Biochemist: A tryptophan near the end of the target chain sits among the site's phenylalanines and tyrosines. The target is a transposase IS200-like domain-containing protein: MAQTFTNLLTHVVFGTKERASSIQPEWKPDLLAYLGGIIRELDGKAVAINGTDDHVHMLLWMPPTRSISETLRVLKTNSSRWVNQERGRKQTFGWQAGYGAFSVSHSNAAAVVRYIRGQEKHHQRVSFQEEFVAFLRKNGVGYDERYIWE

The starting minibinder has 93 residues: SMKALKLHVDGKTYYLFAGRFKDDGELVYYFAEQDPKGILLPPKEAYDVKTDEENRTLTAVLANERTGEFTEMILTLSPEDFERAKAFLKEVQ

A model of the two together, with the target as the first chain:
């Protein structure tokens, strides 16, 4: 039989419904582990998984027989059910429809992994952004306040 | 403290910024084009920032923080700007 060879890495991003800050620090590690488990059940590899209080980033390798859209559907459906069952009787947690998905070359994989792992530094990034803007003002570099962190 | 390198390539102006996070001192870079009116376009966090002696290039992998897309940046520099870039990276690292 012919062998199908693929080496496809995909960076996926998806967020909570209405961007709610609903992923709490106390159970975020369990959520990320659960998502990793789903990827393994689908015969994929999660090279990196991280997130904030309102979205998740993953760098994935999936076998050529698994579409990214199907993978995201399984991830979202099973993880939202798990969160709602584990966190109480109310089913208030949900994911926003849609996702970002971007191919990643192997030469860029390390940069994407570092970016994903740095998601837990959200507080440090906000402080750095304020310092960055102060630096621009001090040095007379013009910027558009509404769009600089677009 | 934060530092910046201003570069001119093919009639465009670019900035490479370098700073460190306060909690752990980790080095971080941002890269941006400045438009002709002097307004900085949205900066992108830059990864794998390095110079290549053979081609006199400054290269990086840029993150679009809004979309999560990563793109490659390659700037071929004049000999003078290339030496400035090398010195800048040595200084901030």
């Amino acid at each position: 039989m012919a062998q199908t060879f693929t080496n496809l890495l995909t960076h996926v991003v998806f967020g909570t419904k209405e961007r709610a800050s609903s992923i709490q620090p106390e159970w975020k590690p369990d959520l990320l582990a659960y998502l990793g488990g789903i990827i393994r059940e689908l015969d994929g590899k999660a090279v990196a998984i991280n997130g904030t209080d309102d979205h998740v980033h993953m760098l994935l390798w999936m076998p050529p027989t698994r579409s990214i859209s199907e993978t995201l559907r399984v991830l979202k459906t099973n993880s939202s059910r798990w969160v709602n069952q584990e966190r109480g009787r109310k089913q208030t947690f949900g994911w926003q429809a849609g996702y970002g998905a971007f191919s990643v070359s192997h030469s860029n994989a390390a940069a994407v992994v570092r970016y994903i792992r740095g998601q837990e530094k959200h507080h440090q990034r906000v402080s750095f952004q304020e310092e960055f803007v102060a630096f621009l003002r001090k040095n007379g570099v013009g910027y558009d306040e509404r769009y600089i962190w677009e | 403290s934060m530092k910046a390198l201003k570069l001119h390539v093919d009639g465009k102006t670019y900035y490479l910024f370098a700073g460190r996070f306060k909690d752990d001192g980790e080095l971080v870079y941002y890269f941006a084009e400045q438009d002709p009116k002097g307004i900085l376009l949205p900066p992108k966090e830059a990864y794998d920032v390095k110079t290549d002696e053979e081609n006199r290039t400054l290269t990086a992998v840029l993150a679009n923080e809004r979309t999560g897309e990563f793109t490659e940046m390659i700037l071929t520099l004049s000999p003078e700007d290339f030496e400035r870039a090398k010195a800048f990276l040595k200084e901030v690292q």

Structural biologist: Every structure and outcome here is computed, with no assay behind it. Each design is built on the running best and compared with it, and changes carry forward only where I say so.

Biochemist: Is binding stronger or weaker with P43F?

Structural biologist: Weaker, as predicted. The binder's loop proline nestles against target F132, I148 and W149, while phenylalanine yields no reliable placement. Proline's compact, rigid ring probably fits better.

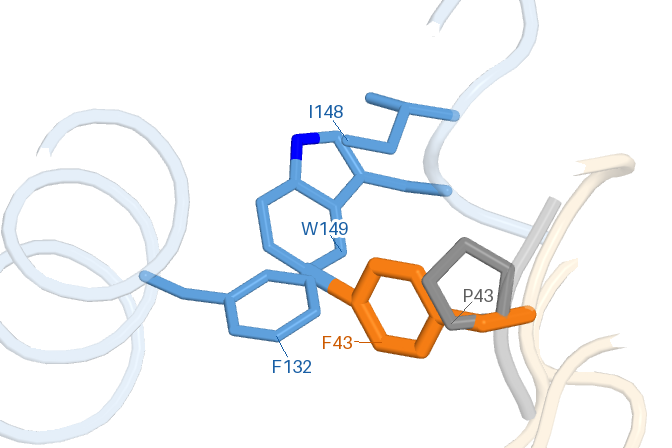
P43F, with the old side chain gray, the new one orange, and target F132, I148 and W149 blue. Here and below, any dashes link polar atoms that lie close in one sampled model; the text follows the consensus of the predictions, so the two can differ.

Biochemist: Summarise what M2A with D24S does to binding.

Structural biologist: Predicted binding is reduced. Binder M2 lies against target F128, F132 and F135, whereas alanine only grazes F128 and F135. Binder S24 gives up a salt bridge to target K121 and takes over binder D23's hydrogen bond to target Q124. Either change could be responsible.

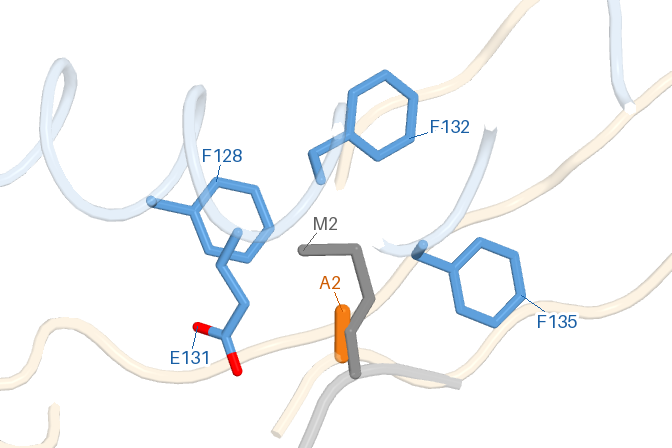
M2A beside target F128, E131, F132 and F135.

Biochemist: Would binding suffer with F70A?

Structural biologist: Yes, it is predicted to. The ring extends from binder strand 7 onto target V112 and Y115. With alanine the binder's placement is uncertain, plausibly because a methyl cannot cover that nonpolar surface.

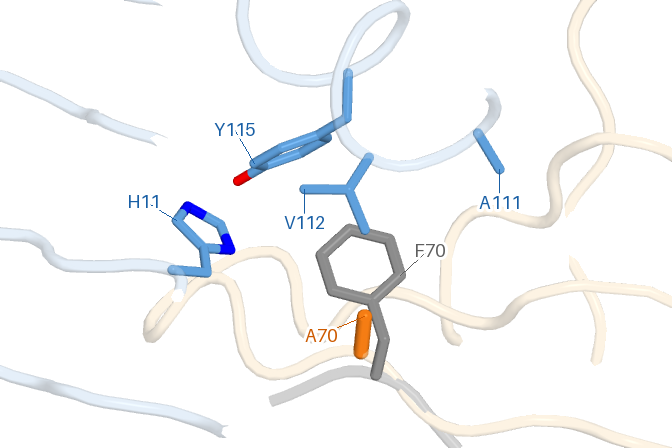
F70A beside target H11, A111, V112 and Y115.

Biochemist: Do D24Y and E65W undermine the running best?

Structural biologist: Yes, they lower predicted binding. These binder loop acids pair with target K121 and R125, respectively. Aromatics cannot make those salt bridges, but no dependable complex emerges, and neither change can be singled out.

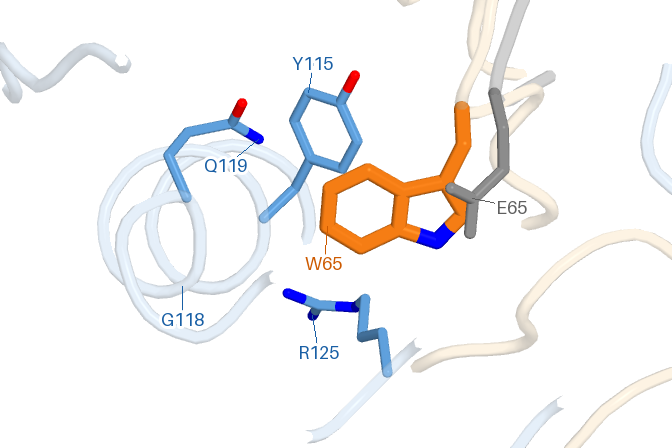
E65W beside target Y115, Q119 and R125.

Biochemist: Pick the word for V61I: stronger or weaker?

Structural biologist: Neither; predicted binding is about equal. On binder strand 6, both side chains meet target N108 and A111, so the extra carbon seems merely tolerated.

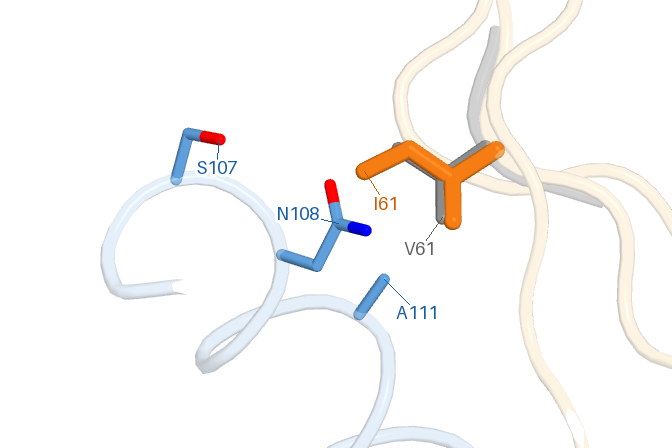
V61I beside target S107, N108 and A111.

Biochemist: What is the consequence of A85L?

Structural biologist: Computed binding is unaltered. Neither residue at this position in the binder's helix keeps contact with the target, which probably explains it.

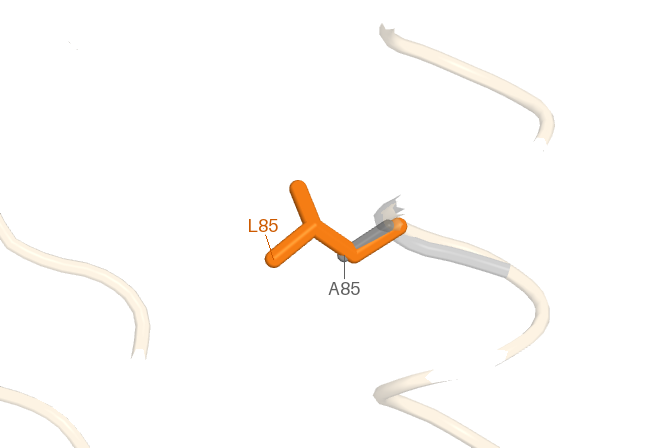
A85L, with no target residue near enough to draw.

Biochemist: If A4G and F70V are made, does binding suffer?

Structural biologist: Yes, in the prediction. Binder A4, on strand 1, touches target F135, and binder F70 covers target V112 and Y115. Trimming both leaves no trustworthy arrangement. Lost nonpolar surface at either spot could matter, as could glycine loosening the strand.

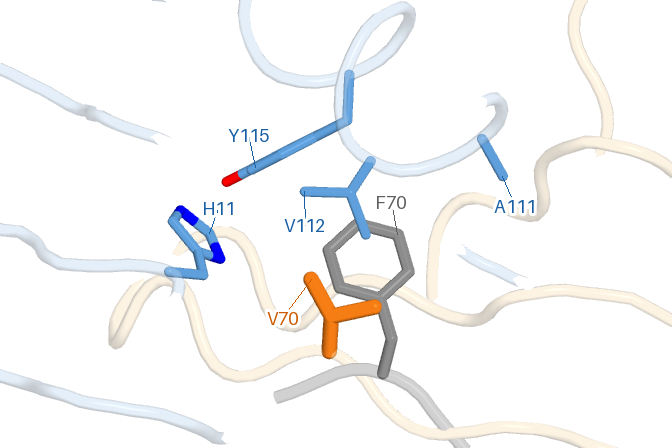
F70V beside target H11, A111, V112 and Y115.

Biochemist: Does V28I undermine what the running best does well?

Structural biologist: No, it is predicted to build on it, and becomes the running best. On binder strand 3, isoleucine meets target F128 as valine does, perhaps more snugly. Elsewhere, binder Y30 reaches target F132, binder T67 reaches target F102, and binder E65 hydrogen-bonds to target Y115.

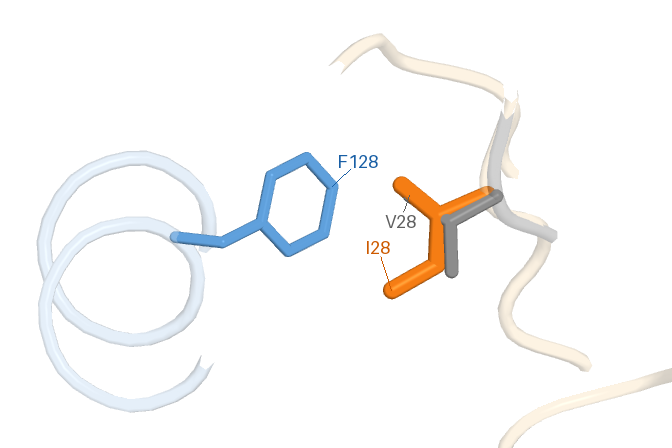
V28I beside target F128.

Biochemist: Stronger or weaker with F70M?

Structural biologist: Stronger, by prediction, so it joins V28I in the running best. Methionine keeps the contacts with target V112 and Y115, although those new contacts of binder E65 and T67 lapse. The contacts don't explain the gain; a flexible nonpolar chain may simply settle better.

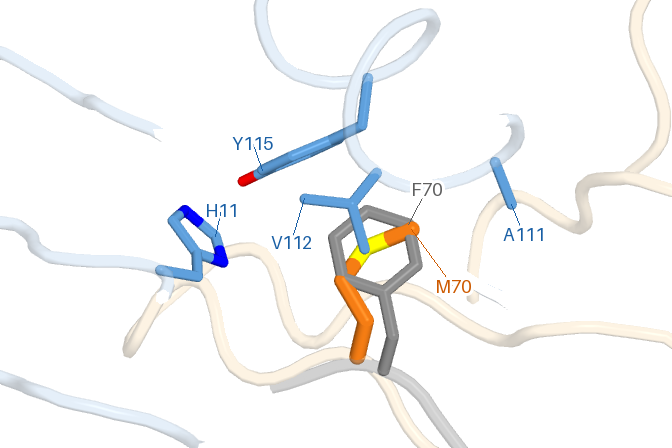
F70M beside target H11, A111, V112 and Y115.

Biochemist: Sum up K22R with Q34W.

Structural biologist: Predicted binding is greatly reduced. Binder K22, in a loop, forms a salt bridge with target E131, and binder Q34, on strand 3, skims target V141. The variant cannot be placed with confidence. Arginine keeps the charge, so its shape or tryptophan's bulk may be responsible.

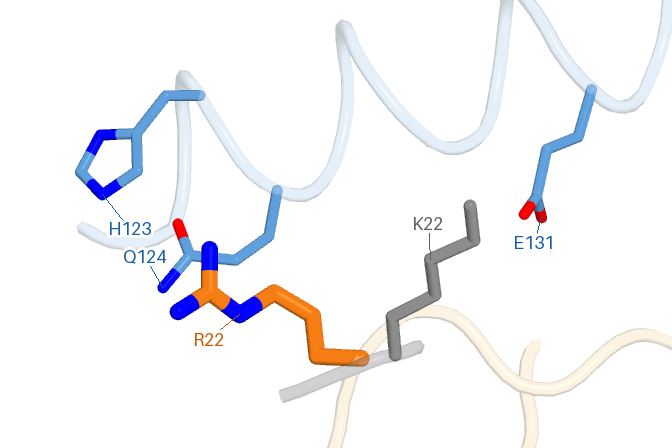
K22R laid onto the earlier design's pose, beside target H123, Q124 and E131.

Biochemist: Would V61S hurt binding?

Structural biologist: No, it is expected to hold steady. Serine exchanges packing against target N108 and A111 for a hydrogen bond to N108. With some polar contacts shifting elsewhere, the trade appears even.

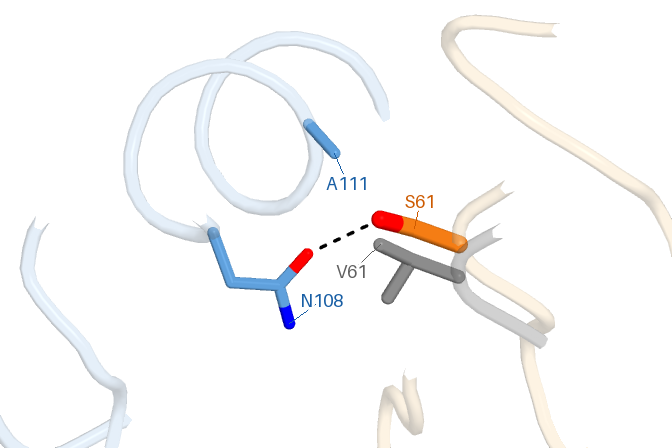
V61S beside target N108 and A111.

Biochemist: Does D23S undercut the running best?

Structural biologist: No, predicted binding keeps pace. The binder's loop aspartate hydrogen-bonds to target Q124, which serine only brushes, so that bond seems dispensable.

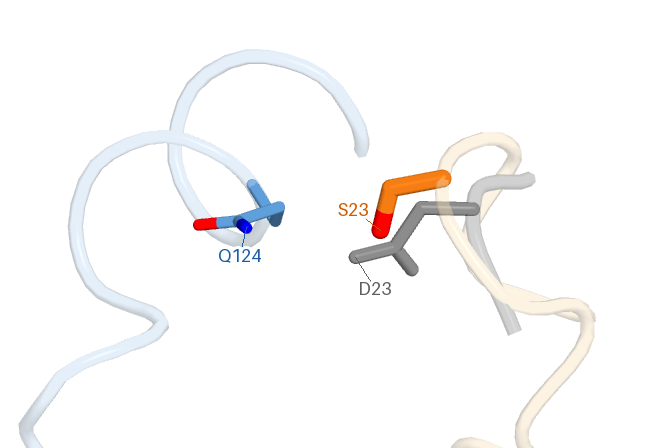
D23S beside target Q124.

Biochemist: Is G38S with D48V stronger or weaker?

Structural biologist: Far weaker, as modelled. Both lie in binder loops. Valine loses the aspartate's salt bridge to target R114 and scarcely reaches target A111, while serine loses glycine's faint touch on target G142. The bridge is a likely cause, though the other loop may need glycine's flexibility.

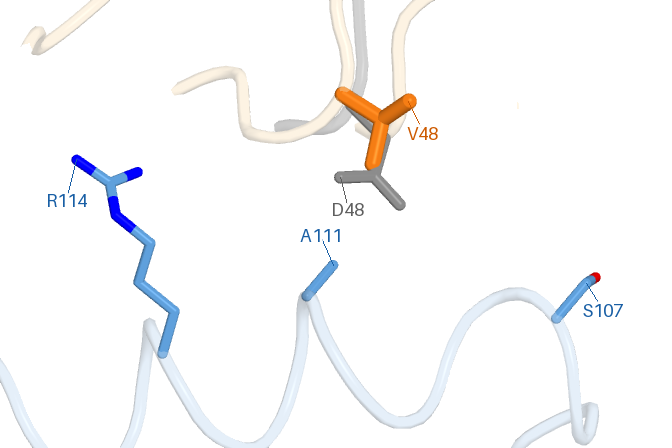
D48V beside target S107, A111 and R114.

Biochemist: How would you summarise V61S with E65L?

Structural biologist: Enhanced binding is predicted, and both enter the running best. Binder S61 again hydrogen-bonds to target N108. Binder E65 by now only grazes target Y115, whereas leucine rests against target W149. Binder Y30 gains a hydrogen bond to target Q129, though binder M70 leaves target Y115. Since V61S alone is neutral, leucine's nonpolar contact probably supplies the gain, perhaps with serine's help.

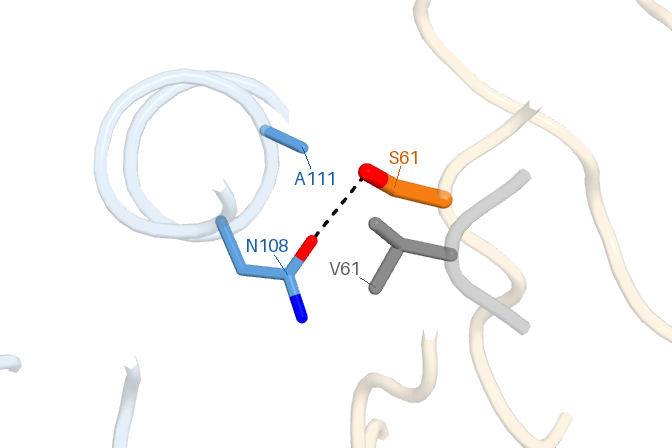
V61S beside target N108 and A111.

Biochemist: Would binding suffer with Y15D and D48S?

Structural biologist: Yes, the predicted loss is large. Serine forfeits the salt bridge to target R114. On binder strand 2, aspartate loses tyrosine's light touch on target V141, and binder L40 loses that partner too. Suspicion again falls on the bridge, but a new charge near nonpolar surface could also hurt.

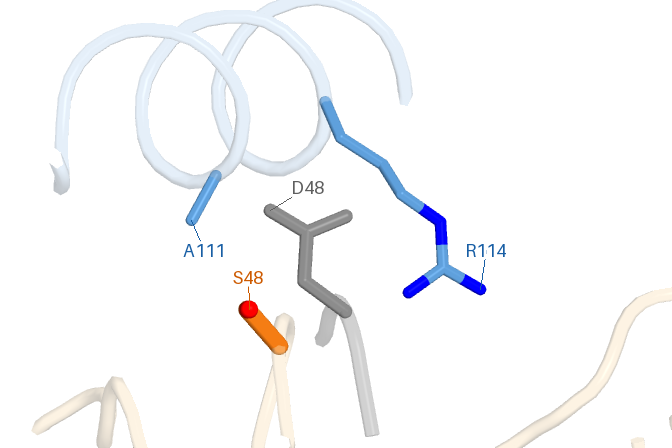
D48S beside target A111 and R114.

Biochemist: Do A4M and E45R undermine the running best?

Structural biologist: Yes, computed binding falls. Methionine keeps target F135 and adds target N139 and V141. On binder strand 4, however, arginine loses glutamate's salt bridge to target R125, and binder Y30 lets go of target Q129. Repulsion between the arginines may outweigh the added packing, though neither change is isolated.

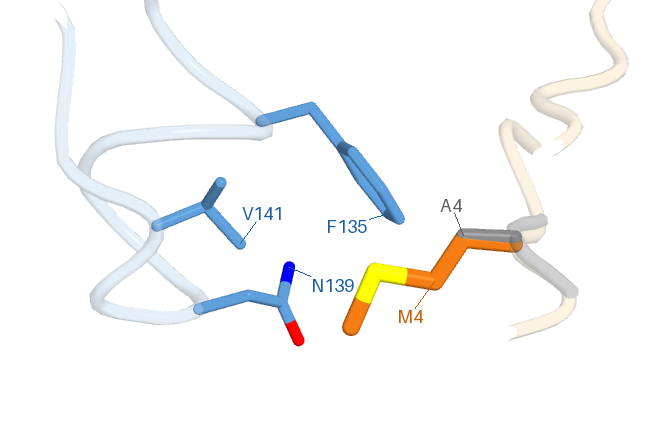
A4M beside target F135, N139 and V141.

Biochemist: Which word fits A63W, stronger or weaker?

Structural biologist: Much weaker, in the prediction. This alanine on binder strand 6 sits against target Y115. Tryptophan gives no credible complex, suggesting there is too little room for it.

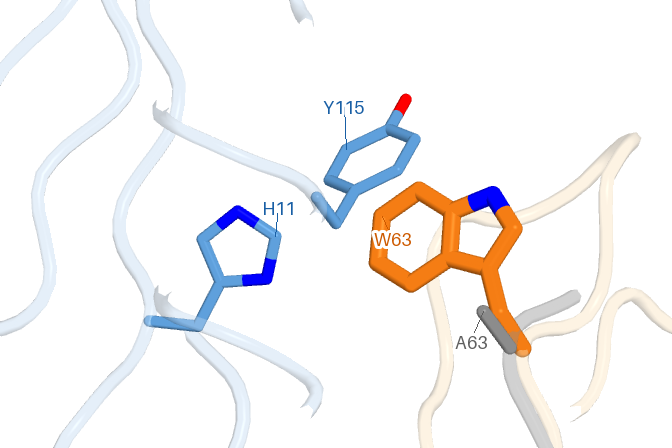
A63W beside target H11 and Y115.

Biochemist: What does M70Q mean for binding?

Structural biologist: A sharp predicted reduction. Methionine contacts target N108, A111 and V112; glutamine keeps the latter two and hydrogen-bonds to the backbone of A111. Contacts alone don't explain the drop, but burying a polar amide may cost more than that bond repays.

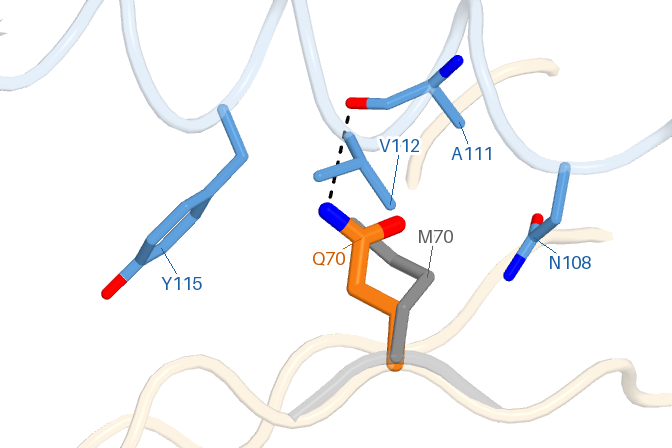
M70Q beside target N108, A111, V112 and Y115.

Biochemist: Which design is best overall?

Structural biologist: The one carrying V28I, V61S, E65L and F70M. It is predicted to bind far better than the start, with a confidently modelled interface: SMKALKLHVDGKTYYLFAGRFKDDGELIYYFAEQDPKGILLPPKEAYDVKTDEENRTLTASLANLRTGEMTEMILTLSPEDFERAKAFLKEVQ

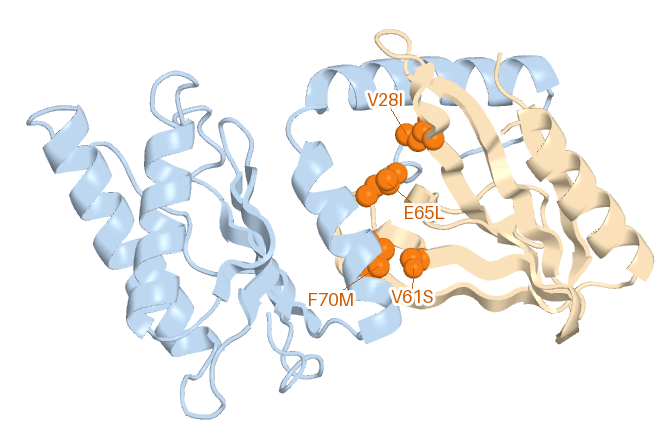
The whole final complex, with the target pale blue, the binder pale orange, and side chains that differ from the start as orange spheres.

Biochemist: What does this target want from a binder?

Structural biologist: The predictions favor well-fitted nonpolar side chains over its aromatic surface. Binder M2, F17, F21, I28, Y30 and L40 cover the patch around target F128, F132 and F135, while a compact P43 and, apparently, leucine at 65 suit target W149. Against the target helix bearing V112 and Y115, they favor a small residue at binder position 63 and a sizeable nonpolar one at 70, with methionine the best tried.

They also favor keeping the binder acids D48 and E45 opposite target R114 and R125, though that evidence comes only from paired changes. Binder positions 23, 61 and 85 tolerate the substitutions tried. For predicted binding, avoid large aromatics at binder positions 43 and 63, a small or polar residue at 70, and removing or reversing the charges that face the target's arginines.